# Tuning a minibinder against a DUF4065 domain-containing protein from Armatimonadota

Target sequence: MSRDWSKLDELILYVAQRCAGDSRFGKIKLNKILFYADFKAFLKTGKSITGENYVKQPFGPVPCHLEKRLKHLKGKDLEVVETEFFRRRQQRVVPKREARLDKFSGEEIAIVDDVIRQSANYTGSDISELSHRFSAWRVAEIGEEIPYEAALVQTGERTREKLQVAETLLKRARDARSK

Starting binder: DSERRAELFERYVRFLLRRRPRAVYRGLVAAARVKYGVPIEEASRREGLSEENTERALYLLESIENVFGDNPRFLRRLTRILEEAKKKIERAER

Structure prediction before any mutation:
Amino acid sequence: MSRDWSKLDELILYVAQRCAGDSRFGKIKLNKILFYADFKAFLKTGKSITGENYVKQPFGPVPCHLEKRLKHLKGKDLEVVETEFFRRRQQRVVPKREARLDKFSGEEIAIVDDVIRQSANYTGSDISELSHRFSAWRVAEIGEEIPYEAALVQTGERTREKLQVAETLLKRARDARSK
Amino acid sequence: DSERRAELFERYVRFLLRRRPRAVYRGLVAAARVKYGVPIEEASRREGLSEENTERALYLLESIENVFGDNPRFLRRLTRILEEAKKKIERAER
């Protein structure tokens, strides 16, 4: 059965509305905000906000349905405007109406607002702290889906001194293959 | 809690092995060698992998060790999962 993407649609509009004053806001930043909000919601509540699927791309995780939903919303609910920022082209998402928030819980909106605030308040040098909490994509290959369980990948937080898993792997490799 | 997190993380490992069993399994073996001091270039070459693949596997191995390395139930399940993957890879290579 086809999925109902109206919750994603309204979230796109909400984020674009909240980020209208951010000169750096465009499709790339929209991708990050959606990704962080969905994965943060999964970590906090056990469920994502939108149910979207995410794929690793060179500029970060992207929602699989974003382009289709932008086409669906274009003209009536939003516009996608190409602009330039210094020497780089940027596609801005400009809402034409307010988002309908009746599909979201207060907790979901609080999570989204927190992600937006952290993204807006951080320059390039400060974004890395948010990225460390969502380093799940480091394990994935380009083009590979990043399932929500990947939010449990913890890189750079600590280094264990014991090598129990590594020892197990090498023992099994010796027994069956490397002889 | 920790058991639920281990179960969710196990599902991620199974997802990776389903999609790219050779790269994930051999990547973890190469990553383990790197943790024992084998240079990443050599460890990757021994398993027929790019260094980039081994780097990805190092993140996965370290996450496994950091979060779940002291969980005996998870380690037993992980060992079974990896053994199944190894057997499938070996059969495909013959």

All structures and binding changes here were computed by a model, not measured.

## 1. F9K and R56I

In the binder, F9 of helix 1 lay against target L152 and V153, while R56 of helix 4 touched target V139 and formed a salt bridge with E141. The predicted binding verdict on F9K with R56I: much worsened.

The mutant could not be placed reliably on the target. Either putting a charge on a hydrophobic patch or removing a salt bridge could have been responsible.

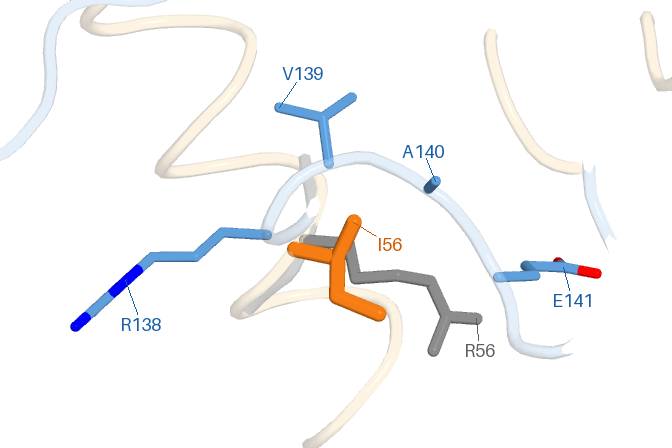
R56I near target V139 and E141, overlaid on the earlier pose, with the old side chain gray, the new one orange and target residues blue. The close-ups each come from a single predicted structure, whose polar contacts are dashed; only those that persist from model to model count as bonds in the text.

## 2. F9I and R20G

F9I changed the same aromatic residue. R20G replaced a binder loop arginine that hydrogen-bonded to the backbone of target V139 and paired with E141 and E144. Set against the working design, this mutant was predicted to bind far more weakly.

No dependable pose emerged. Glycine offers none of arginine's side-chain interactions, though losing the ring of F9 may also have mattered.

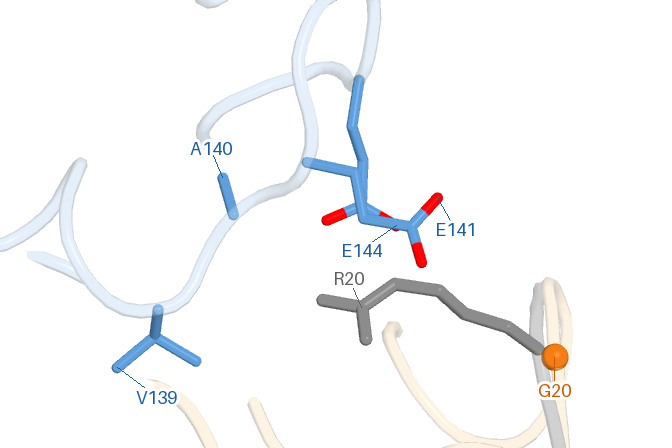
R20G near target V139, E141 and E144, superimposed on the earlier pose.

## 3. F15I and E93D

Binder F15, in helix 1, rested against target E145 and P147; E93, in helix 5, had no lasting contact. Together, F15I and E93D were predicted to impair binding severely.

The binding mode became uncertain. Aromatic rings stack well on proline, making F15I the likelier cause, although it was not tried alone.

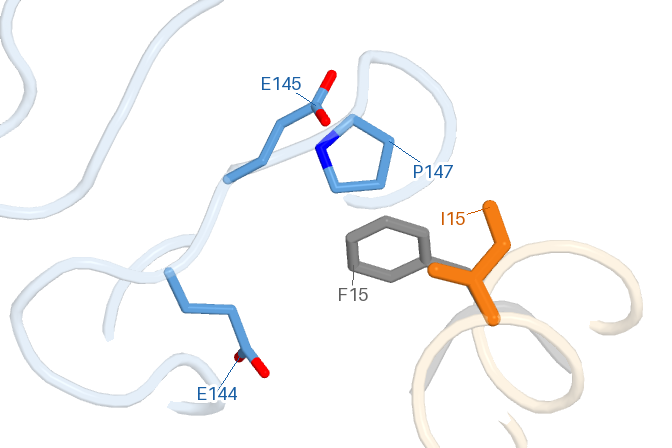
F15I near target E145 and P147, overlaid on the earlier pose.

## 4. R76E and E83D

Both swaps fell in binder helix 5, where R76 had no persistent partner and E83 only grazed target R172. With this pair, affinity was expected to increase.

D83 formed a salt bridge with R172, while E76 still had no regular contact. Binder L75 reached target V165, and helix 1 gained and lost contacts. The shorter acid may have met the arginine better, but the swaps were not separated. Both entered the working design.

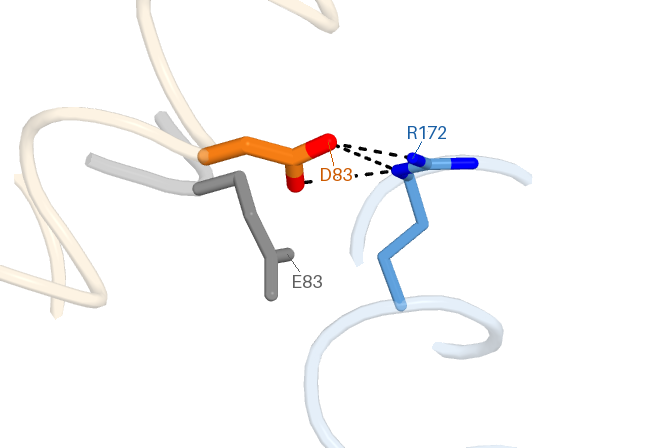
E83D beside target R172.

## 5. R46P

R46, in binder helix 3, made no consistent contact with the target. With R46P in place, modelled binding fell sharply.

The model settled on no trustworthy pose. Proline lacks the backbone NH that a helix needs, so it probably disturbed the binder's own fold.

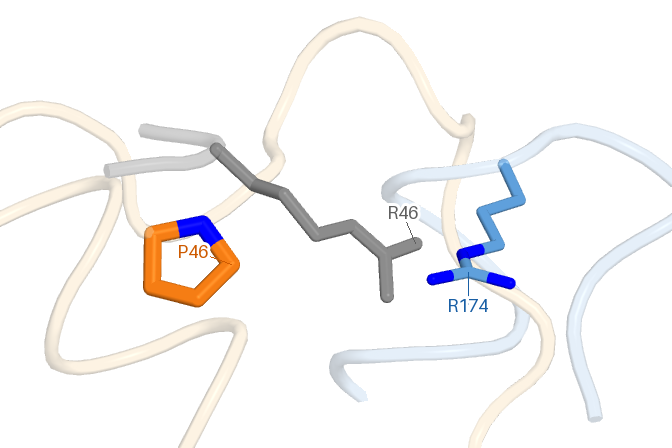
R46P near target R174, superimposed on the earlier pose.

## 6. R56W and D83N

Each swap replaced one side of a salt bridge: binder R56 had paired with target E141, and binder D83 with target R172. The computed verdict on binding: far worse.

The mutant's placement was unreliable. Neutral tryptophan and asparagine cannot form those ion pairs, and either loss might have been costly.

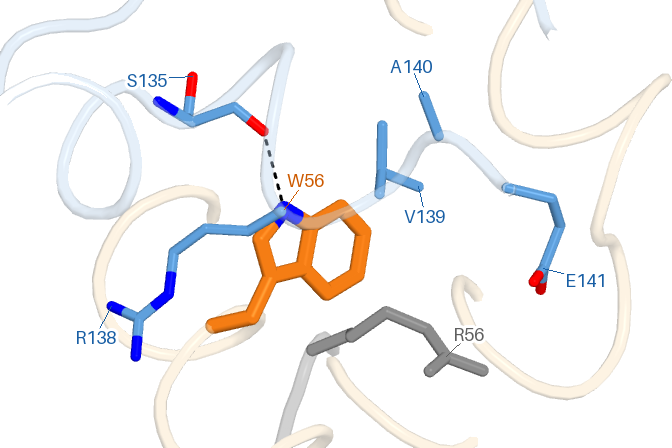
R56W near target R138, V139 and E141.

## 7. K35I

K35, in binder helix 2, leaned against target L163. Compared with the working design, the K35I mutant showed superior predicted binding.

I35 kept that contact. In binder helix 1, L8, F9 and Y12 regained target E149, L152 and V139 respectively, while Y12 left A136. A nonpolar side chain plausibly suited the neighbouring leucine better than a charged one. The swap was kept.

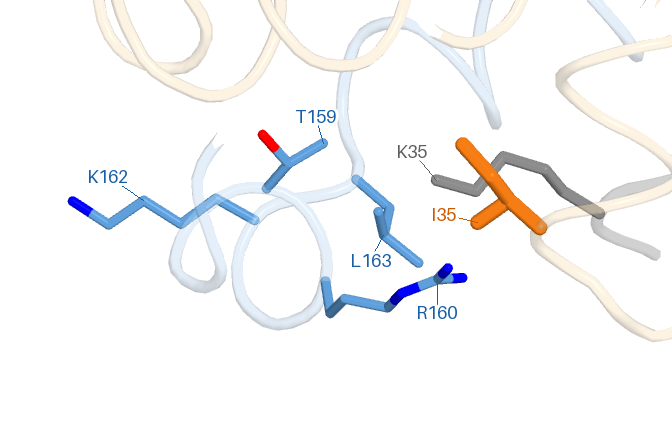
K35I near target K162 and L163.

## 8. F15M and A32E

Binder F15 touched target E145 and P147, and A32, in helix 2, sat against target A166 and L170. According to the model, F15M with A32E probably impaired binding.

The pose moved. M15 retained only P147, E32 approached the like-charged target E167, and binder F9 and Y12 lost hydrophobic contacts. Repulsion and the missing ring may both have contributed, outweighing a new salt bridge from binder R19 to target E145.

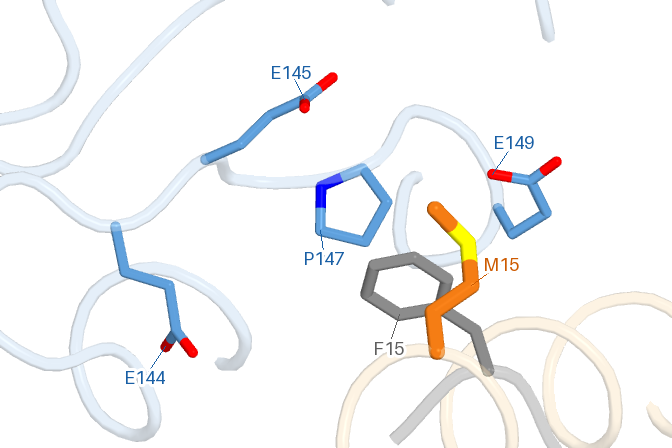
F15M near target E145 and P147.

## 9. L16I and K86Q

L16, in binder helix 1, nestled against target V139, while K86, in helix 5, just brushed target R172. Given L16I and K86Q, affinity was expected to decrease steeply.

Q86 hydrogen-bonded to R172, but I16 scarcely reached V139, and binder Y12 lost it too. Isoleucine branches closer to the backbone than leucine and may have fitted poorly, though K86Q could not be ruled out.

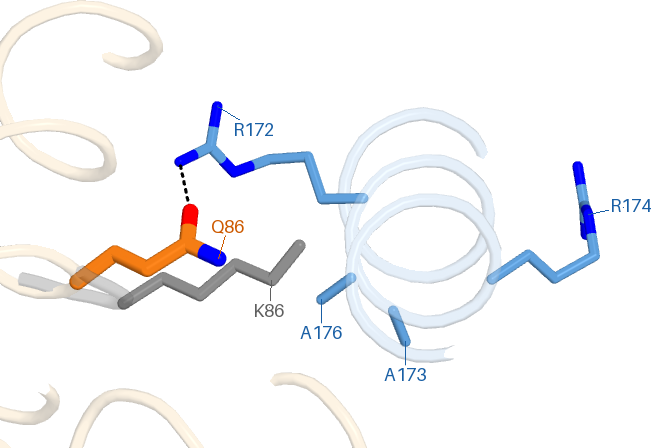
K86Q near target R172 and A176.

## 10. L8F

L8, in binder helix 1, contacted target F42, E149 and L152. With L8F in place, predicted binding fell.

F8 touched the same residues, so the contacts did not explain the decline. The rigid ring may have been too bulky.

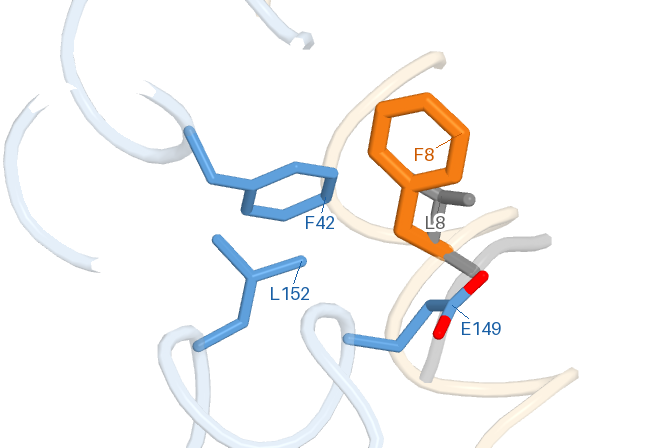
L8F among target F42, E149 and L152.

## 11. E65M and G69V

In binder helix 4, E65 touched target K162, L163 and V165 and hydrogen-bonded to the backbone from Q164 to A166. G69 hardly reached target Q164. The modelled verdict on E65M with G69V: binding improved.

M65 gave up the hydrogen bonds and lay against K162, L163 and A166, while V69 met E161, K162 and V165. Binder N66 gained hydrogen bonds to target K162 and the Q154 backbone, although I35 lost L163. Added nonpolar surface probably covered this target helix better. The swaps were carried forward together, their separate effects unknown.

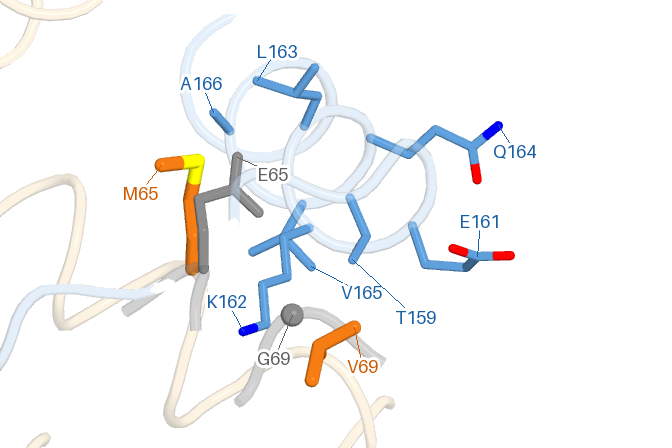
E65M and G69V along target E161 to A166.

## 12. R20S and L75Y

Binder R20 engaged target V139, E141 and E144, and L75, in helix 5, lay against target V165, T168 and L169. Beside the working design, the R20S and L75Y mutant was far inferior in computed binding.

No credible pose was found. Serine, like glycine earlier, could not supply the salt bridges, and tyrosine may have crowded the leucine's site.

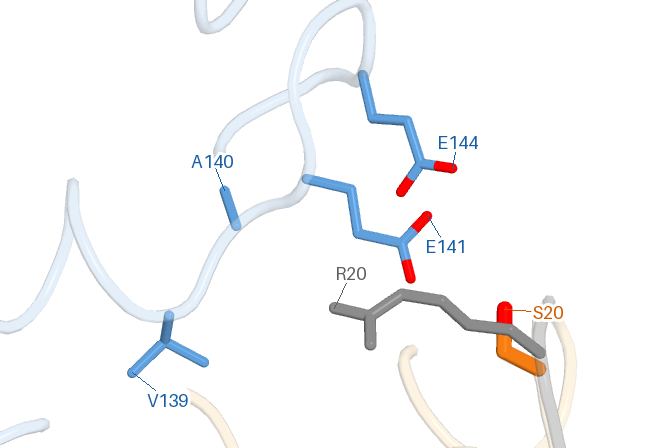
R20S near target V139, E141 and E144.

## 13. R5N and V29A

R5, in binder helix 1, touched target L152, and V29, in helix 2, skimmed target A173. R5N with V29A was predicted to make little difference to binding.

N5 kept L152 and A29 settled against A173, while binder M65 lost target L163 and binder L82 lost target L169. Both sites seemed to tolerate smaller residues, but the working design stayed unchanged.

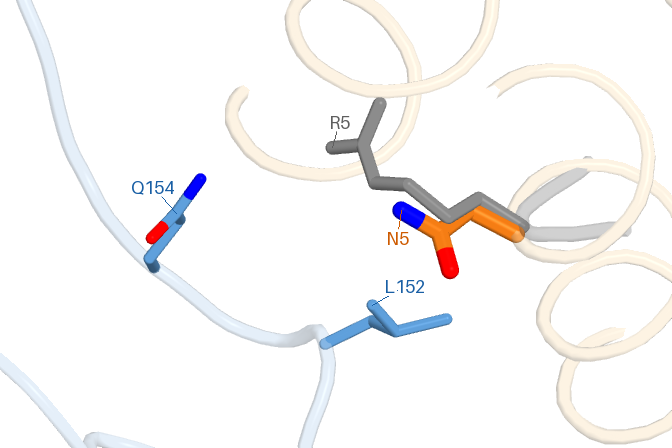
R5N near target L152 and Q154.

## 14. F15L and R56Y

Binder F15 still met target E145 and P147, and R56 met target V139 and E141. With F15L and R56Y, affinity was expected to drop markedly.

L15 held only P147. Y56 touched S135 and V139 without the E141 salt bridge, and binder Y12 and L16 lost V139. New salt bridges from binder R19 and E55 apparently could not compensate. Either swap could have driven the decline.

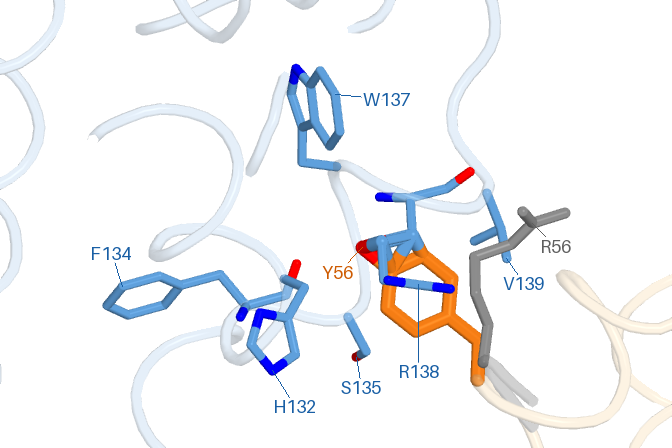
R56Y near target S135 and V139, with the old binder overlaid on the new pose.

## 15. R46F and M65V

Binder R46 now made glancing contact with target R177 and K179, while M65 lay against target K162, L163 and A166. With R46F and M65V in place, computed binding fell a long way.

F46 only grazed R177, and V65 shifted to E161, K162 and V165. Binder Y36 lost its hydrogen bond to target E167, and binder E62 its salt bridge to target R158. Valine may have been too short, or R46 may have supported the binder's fold.

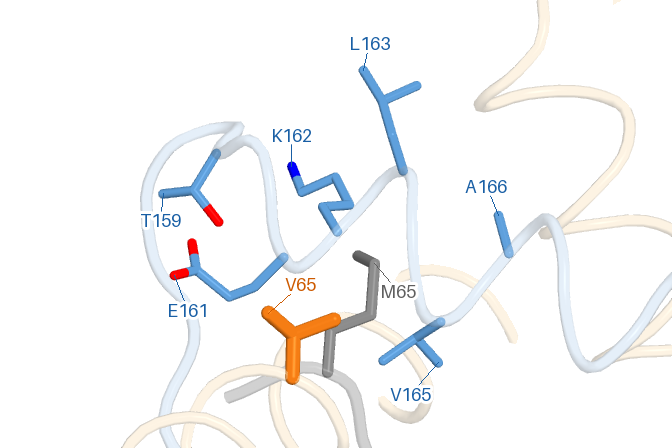
M65V near target K162, V165 and A166.

## What the predictions favor

The best design was mutant 11, carrying K35I, E65M, G69V, R76E and E83D. Its modelled interface was confident, and its predicted binding far exceeded that of the start.

Final binder: DSERRAELFERYVRFLLRRRPRAVYRGLVAAARVIYGVPIEEASRREGLSEENTERALYLLESIMNVFVDNPRFLERLTRILDEAKKKIERAER

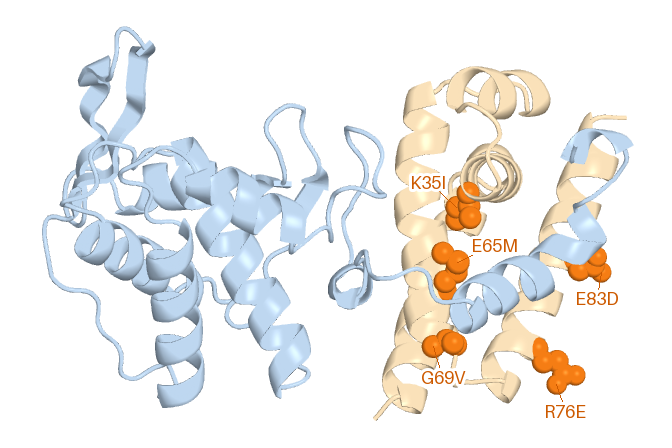
The final complex, with the target pale blue, the binder pale orange and the changed side chains as orange spheres.

The predictions favor a hydrophobic face on binder helix 1, with L8, F9, Y12, F15 and L16 covering target V139, P147, L152 and V153. Beside it, they favor arginines at 20 and 56 for target E141, with R20 also reaching E144. Along the target helix from E161 to L169, they favor nonpolar M65, V69 and L75, supported by hydrogen bonds from Y36 and N66. Isoleucine was preferred to lysine at 35, though it ended up against target R158. The acids at 76 and 83 helped as a pair, but neither held a steady contact in the final complex.

The clearest swaps to avoid were phenylalanine at 8 and proline at 46. Replacing F9, F15, R20 or R56, or placing an acid at 32 near target E167, also accompanied weaker predicted binding, though always alongside a second swap.